# Reading a minibinder's interface with an HPt domain

The starting design is a 69-residue minibinder that lays two helices against its target, an HPt domain-containing protein from Filobasidiaceae.

Target sequence: MASPSSSPVKAPAPLASPTKSDKSAAKEKKEVPRDPAGIIDMEILGQVFEMDELDDEDEDGEGGGHEFSKGIVWNYFDQANQTFEEMKEALNSKDLPKLSSLGHFLKGSSAALGVSKVKDSCEKMQHYGNKRDEEAGTNLSEEEALQRIQDLLREVEEDYEEAAEWLKRYYREKEEE

Starting design: SDDEVERLMLYFLGFFLEFVQAVYAPALERARERGDKRAERRVRKQRRQGWPVYYELQREFREWKRRRQ

The two are predicted to dock like this:
């Protein structure tokens, strides 16, 4: 949306969709599609994927492969979405202690899956909810803390959606194999 | 108060995952250093079991919140 703009479309569609790819984004230079540098810490998430391998002899390999980790990830999606709703409610009621606790909760679950941007932002929210800015080493008034948390919540939701889309695509591709 | 209990439960849930990951890390490392694959697999299964416990705690917490309405 943003842009229908402009001068003629300027390059129209270019060729169309860029061949789609414009090249950059769609190709194998990929960033988001498979190697999401800056989105997911694969050293951490890979340990979760390895838990799927623990079912090697026992079973039903048919269910196998990915179901344990997928359950973890979908539980995280449910909990994160519920937590964002609770953060918005706590922000509307100016409940800084609750915002700090919600930040701590989501920080822990994001860290366990390697969703590092969300973890880092939730850690900031935890401290802002205690009226501290730990990067600057300063205290905040209640009003400053609330404003920082309001701005941060949008950033966290965007980072969360980026990670969630990567994860959903990962499992979708696994199911197509 | 119910508000304080809720905040404590949120804190505990966040801490629980860190605890489970950290408490088994030394045992896993020792098993790997010895090349003891049976012990390694046992520790990995123990670490994996923290996740169902975490989900059960989440479910109990949701139930507690619902009953407060």
């Amino acid at each position: 949306m943003a842009s229908p703009s402009s001068s003629p479309v300027k390059a129209p569609a270019p060729l169309a969709s860029p061949t789609k790819s414009d090249k950059s984004a769609a190709k194998e230079k990929k960033e988001v599609p498979r190697d999401p540098a800056g989105i997911i810490d694969m050293e951490i998430l890979g340990q979760v994927f390895e838990m799927d391998e623990l079912d090697d002899e026992d079973e039903d390999g048919e269910g196998g492969g990915h179901e344990f980790s997928k359950g973890i990830v979908w539980n995280y999606f449910d909990q994160a979405n519920q937590t964002f709703e609770e953060m918005k409610e706590a922000l509307n009621s100016k409940d800084l202690p609750k915002l700090s606790s919600l930040g701590h909760f989501l920080k822990g679950s994001s860290a366990a899956l390697g969703v590092s941007k969300v973890k880092d932002s939730c850690e900031k929210m935890q401290h802002y909810g205690n009226k501290r800015d730990e990067e600057a080493g300063t205290n905040l008034s209640e009003e400053e803390a609330l404003q920082r948390i309001q701005d941060l919540l949008r950033e966290v939701e965007e980072d969360y959606e980026e990670a969630a889309e990567w994860l959903k695509r990962y499992y979708r591709e696994k199911e197509e194999e | 108060s119910d508000d304080e209990v809720e905040r404590l439960m949120l804190y505990f849930l966040g801490f629980f995952l860190e605890f489970v990951q950290a408490v088994y890390a030394p045992a896993l490392e020792r098993a790997r250093e010895r090349g003891d694959k049976r012990a390694e697999r046992r520790v990995r299964k123990q670490r994996r079991q923290g996740w169902p416990v975490y989900y059960e705690l989440q479910r109990e917490f949701r139930e507690w919140k619902r009953r407060r309405q």

On binder helix 1, R7, L10, Y11, L13 and L17 follow the target's surface from P97 to A112. On helix 2, R44, K45, R48, W51 and Y55 cover the target's E50–D55 stretch, F68 and I72, while Q58 and K65 reach target N75 and E86, respectively.

All structures here are computed, and every change in binding reflects how a model rates the interface, not a measurement. Each trial mutates the parent, the best design so far, and only a predicted improvement is carried forward.

## Trial 1

What does R7I/L10V/P52H do to the interaction with the target?

Prediction: It loosens the interaction. On helix 1, the shorter I7 no longer reaches target S101, and V10 loses target K98. A new contact between H52 on helix 2 and target F68 apparently cannot compensate.

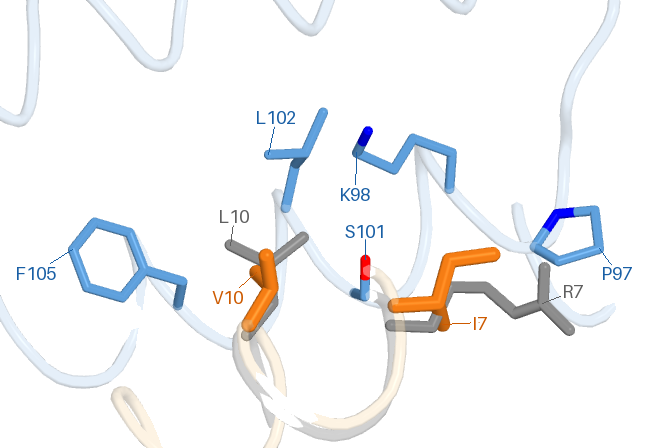
L10V and R7I beside target K98, S101 and F105, with old side chains gray, new ones orange and target residues blue. In every panel, a dashed line is a polar contact in that particular model; the description keeps to bonds found in a majority of the models.

## Trial 2

Would one anticipate R7Y/L13T/R48H to bind less well than the parent?

Prediction: Yes, much weaker binding is anticipated. R48 has a salt bridge to target D55, a hydrogen bond to the target's M51 backbone, and contact with its L54 and F68. H48 merely rests against target M51, probably too short for those jobs. Y7 also loses target P97 and S101, while T13 keeps target F105.

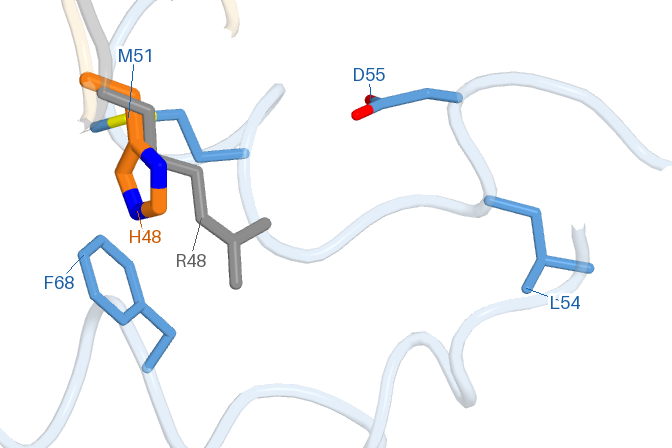
R48H with target M51, L54, D55 and F68.

## Trial 3

Is L10F/R44F worth pursuing for binding?

Prediction: Yes, it binds better and becomes the parent. F10 loses target K98 but keeps S101, L102 and F105, a largely nonpolar patch that plausibly suits an aromatic ring. F44 trades a salt bridge with target E53 for packing against target Q47, E50 and M51. Either mutation could be responsible.

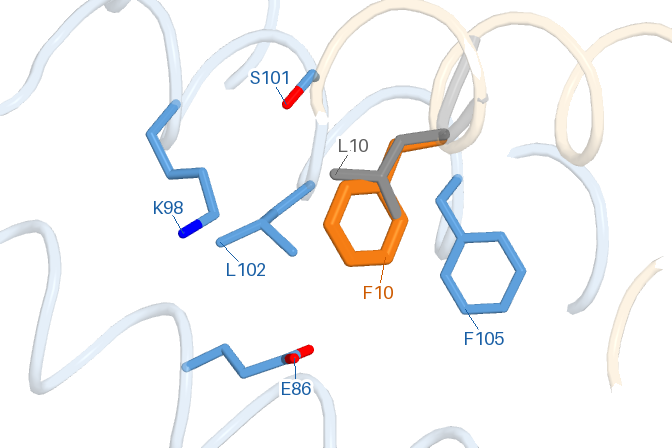
L10F among target K98, S101, L102 and F105.

## Trial 4

Would L17R/Y55H/Q58W tighten or loosen the grip on the target?

Prediction: Loosen it greatly, and the binder shifts. H55 loses tyrosine's hydrogen bond to the target's I72 backbone, and W58 forfeits one to target N75 while settling near target F68 and I72. R17 gains a hydrogen bond to target Q47, but the larger side chains may not fit the original pose.

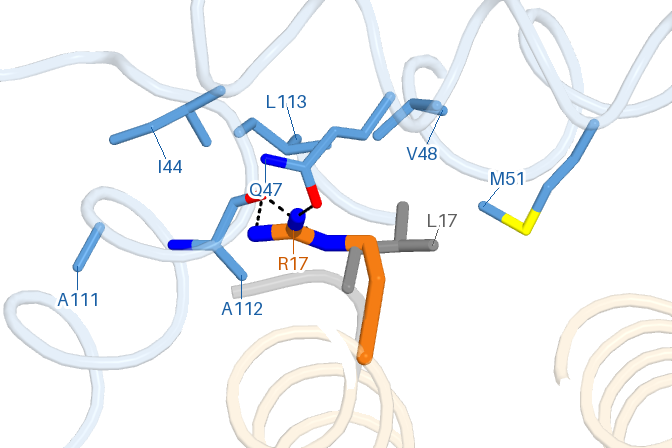
L17R near target Q47, M51 and A112, with the old binder laid onto the new pose.

## Trial 5

What does F10I/L13I do to the interaction?

Prediction: It loosens it sharply. Both helix 1 isoleucines still touch target F105, but position 10 loses target L102. Hydrophobicity alone seems insufficient, and side chains that branch near the backbone may fit this patch poorly.

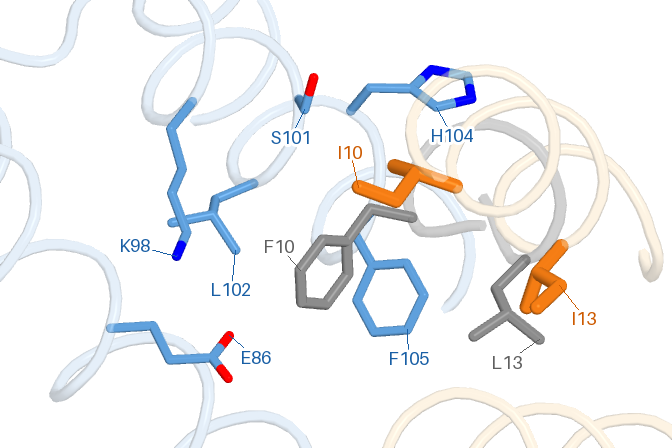
F10I and L13I near target S101, L102 and F105.

## Trial 6

Should we expect F10D/R47Q/R62P to bind less well than the parent?

Prediction: Yes, far less well, and in a shifted pose. Short, charged D10 makes no lasting contact. On helix 2, P62 gives up arginine's salt bridge to target E86 and hydrogen bond to target Q79, and proline may distort the helix. Binder Q47 swaps a hydrogen bond to target Q47 for contact with target M51.

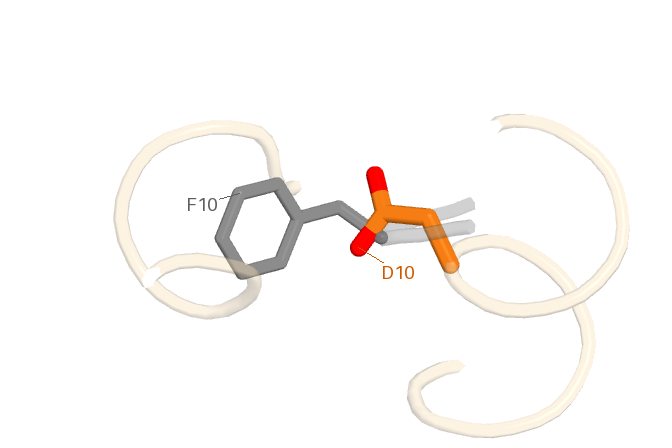
F10D, with the old binder laid onto the new pose and no target residue close enough to draw.

## Trial 7

Is R7M/F10E a promising route to better binding?

Prediction: No, it binds worse. M7 retains arginine's neighbors, and E10 keeps the ring's while adding a salt bridge to target K98 and a hydrogen bond to target S101. However, E10 brings negative charge near target E86, whose salt bridge with binder R62 disappears. That may outweigh the gains.

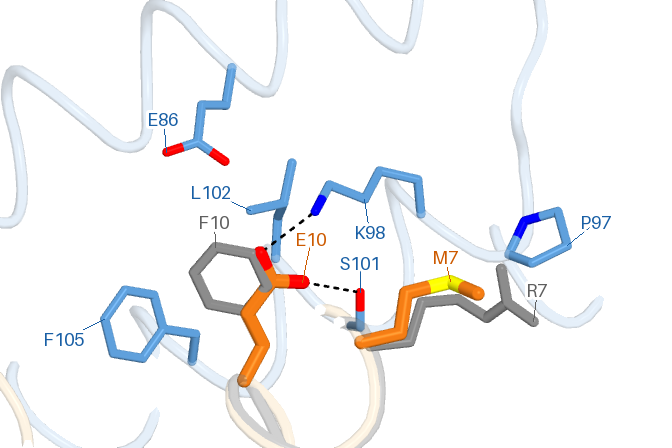
F10E and R7M with target E86, K98, S101 and F105.

## Trial 8

Would R7Y/K45G tighten or loosen the grip?

Prediction: Loosen it. Y7 keeps only target S101, losing P97 and K98. On helix 2, G45 hardly grazes target L54 and has no side chain to replace lysine's salt bridge with target E57.

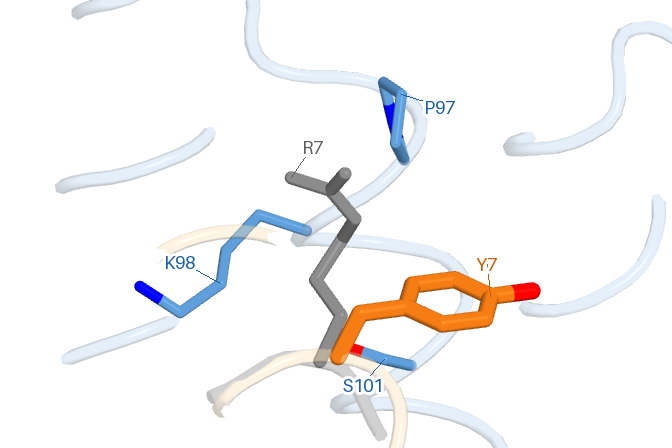
R7Y beside target P97, K98 and S101.

## Trial 9

How does R7F/L13I/K65F affect the interaction?

Prediction: It weakens it. Neither phenylalanine finds a stable partner, so position 7 loses target P97, K98 and S101, and position 65 its salt bridge to target E86. I13 stays against target F105. A flexible arginine seems to follow the surface at position 7 better than a ring does.

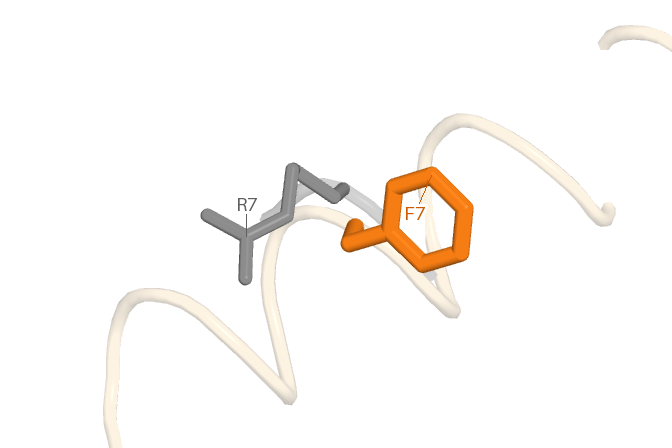
R7F, with the old binder laid onto the new pose and no target residue near enough to show.

## Trial 10

Would one anticipate weaker binding from L17A/R48P?

Prediction: Yes, weaker binding is anticipated. Small A17 only brushes target A112, which leucine lay against. P48 still meets target L54 and F68 but cannot supply arginine's bonds to target D55 and the M51 backbone.

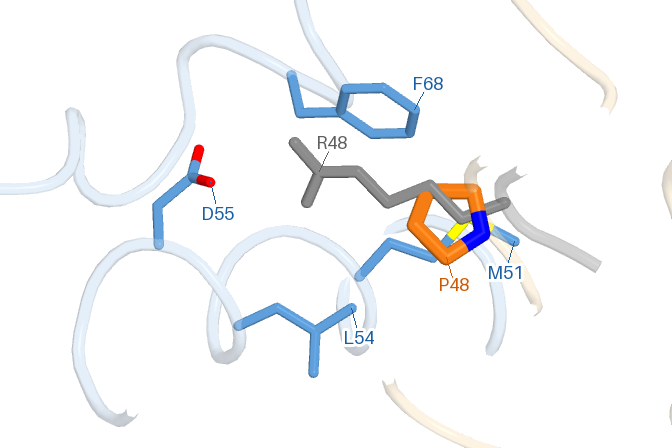
R48P with target M51, L54, D55 and F68.

## Trial 11

Does L13M/Y54I/Q58N merit pursuing for binding?

Prediction: No, it binds far worse. M13 keeps target F105, N58 exchanges a hydrogen bond to target N75 for contact with target F105, and I54 loses tyrosine's faint helix 2 contacts. Binder F15 and L17 also lose target H104 and A112, respectively. These modest changes do not readily explain so large a drop.

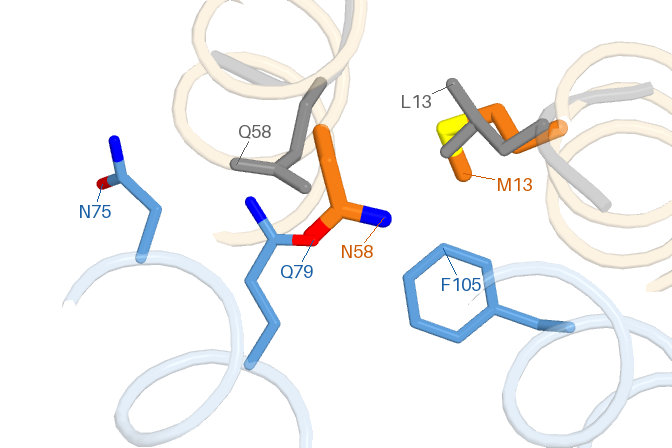
Q58N and L13M near target N75, Q79 and F105.

## Trial 12

Would Y11Q/F15L/R48T strengthen or weaken the hold on the target?

Prediction: Weaken it. On helix 1, Q11 loses tyrosine's hydrogen bonds with target S100 and H104, although L15 still touches that histidine. T48, like the earlier replacements there, lacks the reach and charge to pair with target D55.

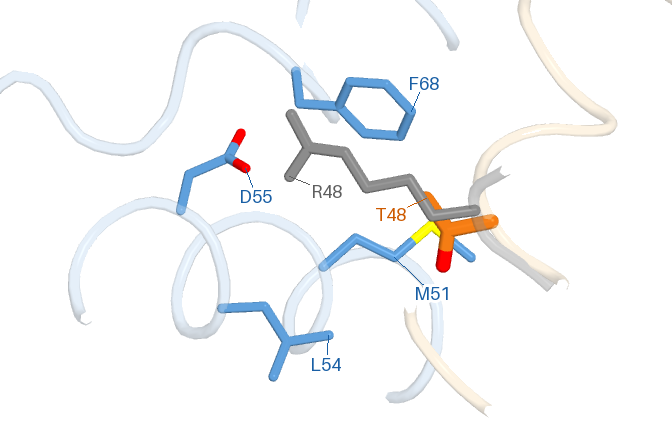
R48T with target M51, L54, D55 and F68.

## Trial 13

What does F10V/Y11R/Q58E do to the interaction?

Prediction: It loosens it. V10 falls short of target L102, as isoleucine did. R11 keeps target H104 but loses S100 and S101, and E58 touches target Q79 and F105 without bonding to N75. Thinner packing along helix 1 is a plausible cause.

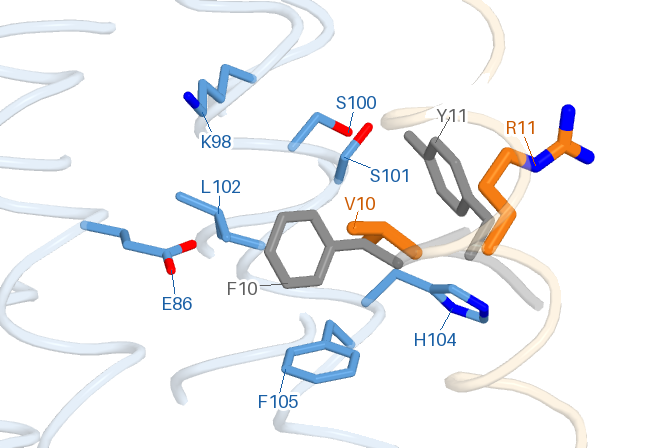
F10V and Y11R near target S100, S101, L102 and H104.

## Trial 14

Would one anticipate D3R/E6Q/F15D to bind less well than the parent?

Prediction: No, one would anticipate better binding, and this becomes the parent. All three sit on helix 1. R3 forms a salt bridge with target D95 where aspartate had no partner. Q6 replaces a salt bridge to target K98 with a hydrogen bond and removes a negative charge near target E86. D15 adds a hydrogen bond to target H104. Better polar matching is a likely reason, though no mutation is tested alone.

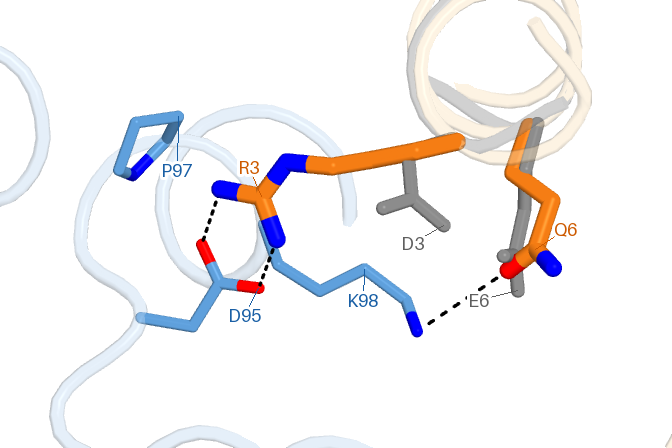
E6Q and D3R with target D95, P97 and K98.

## Trial 15

Is F44R/Q58L/K65E worth pursuing for binding?

Prediction: Yes, it binds better and is the new parent. On helix 2, the restored R44 keeps target L54 and adds a salt bridge to target E50. L58 meets target Q79 and F105 as glutamine does in the parent, and its nonpolar side chain may suit that ring better. E65 escapes like-charged target K98 but now faces acidic target E86 without a salt bridge, so its contribution is unclear.

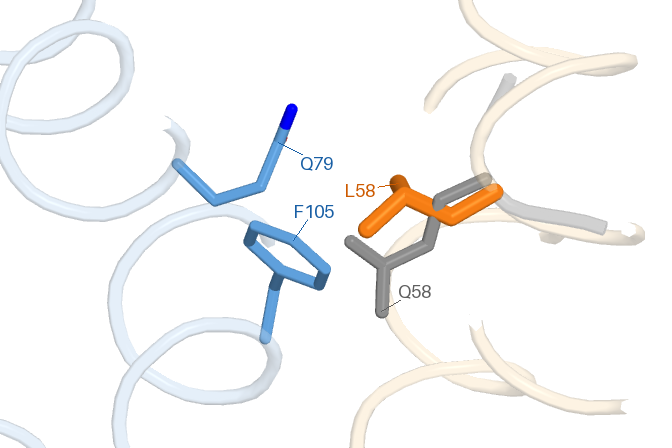
Q58L beside target Q79 and F105, with the old binder laid onto the new pose.

## Trial 16

Would Y11P/Q21S/A25G tighten or loosen the grip?

Prediction: Loosen it. P11 still touches target S101 and H104 but loses the hydrogen bonds with target S100 and H104. Positions 21 and 25 have no regular target partner before or after, though glycine, like proline, may destabilize helix 1.

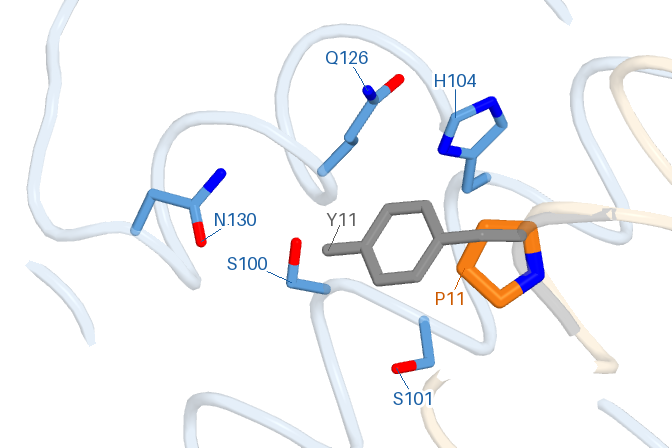
Y11P near target S100, S101 and H104.

## Trial 17

What does R41H/W51M/R62H do to the interaction?

Prediction: It weakens it drastically, and the model cannot place the binder reliably, so the new contacts are unknown. In the parent, W51 lies among target M51, F68, I72, A112 and L113, a hydrophobic pocket that methionine may underfill. Its helix 2 companions matter too, perhaps: R41 bonds to the target's L54 backbone and R62 to target Q79 and E86.

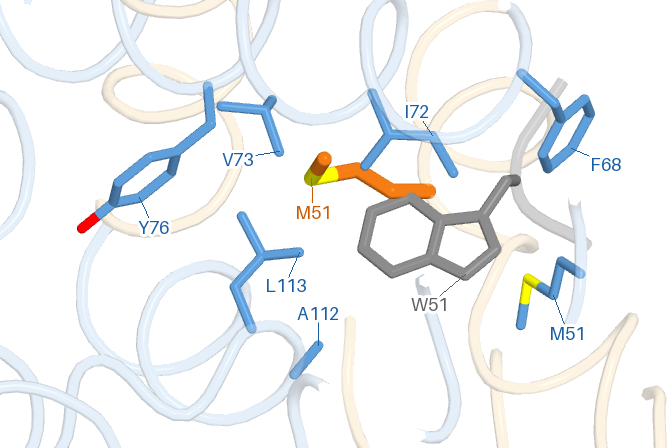
W51M among target M51, F68, I72, A112 and L113, with the variant laid onto the earlier design's pose.

## Trial 18

Should we expect Y24T/R32K to bind less well than the parent?

Prediction: No, comparable binding is expected, and the parent stays. Neither helix 1 position keeps up a contact with the target, before or after, and contacts gained and lost elsewhere appear to balance.

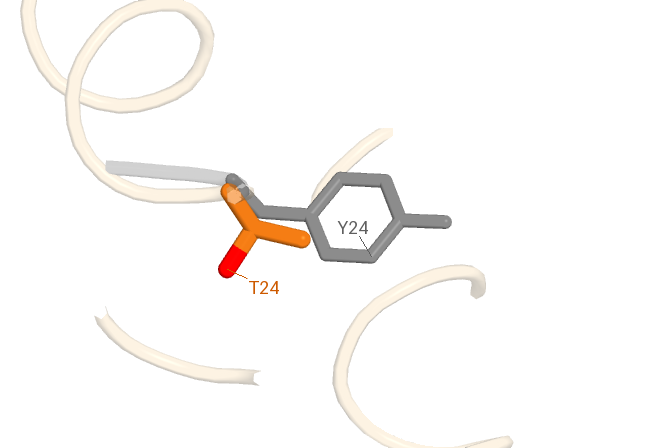
Y24T, with no target residue close enough to draw.

## What this target wants

The best design comes from trial 15 and is predicted to bind far better than the start, with a confidently modelled interface. It carries D3R/E6Q/L10F/F15D/Q58L/K65E, with position 44 back to arginine.

Final design: SDREVQRLMFYFLGDFLEFVQAVYAPALERARERGDKRAERRVRKQRRQGWPVYYELLREFREWERRRQ

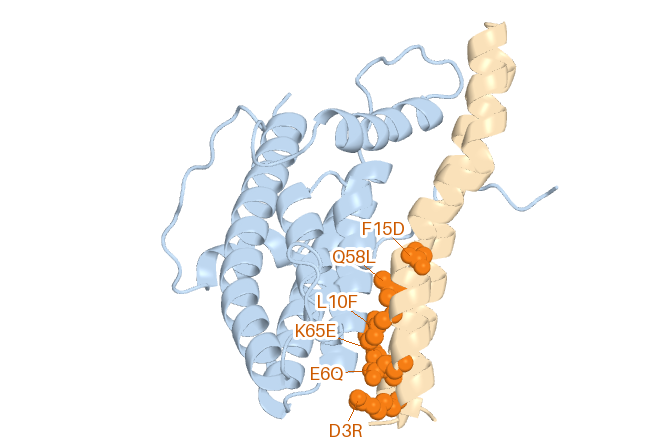
The final complex, with the target pale blue, the binder pale orange and side chains that differ from the start as orange spheres.

Because mutations come in groups, preferences at single positions remain inferences. On helix 1, the predictions favor aromatic F10 against target L102 and F105, with L13 and L17 extending the nonpolar face. Around it they favor R3 for target D95, flexible R7 along target P97 and S101, Y11 hydrogen bonding to target S100 and H104, and D15 bonding to that same histidine.

On helix 2, they favor bulky W51 in the hydrophobic pocket, Y55 against target I72, and nonpolar L58 beside target F105. Long, positive side chains suit the acidic surroundings, with R44, R48 and R62 pairing with target E50, D55 and E86, while R41 and K45 lie against target L54.

The predictions argue against small, beta-branched or acidic residues at binder position 10, replacing R7, Y11 or L13, shortening R48, and putting proline or glycine into the contacting helices.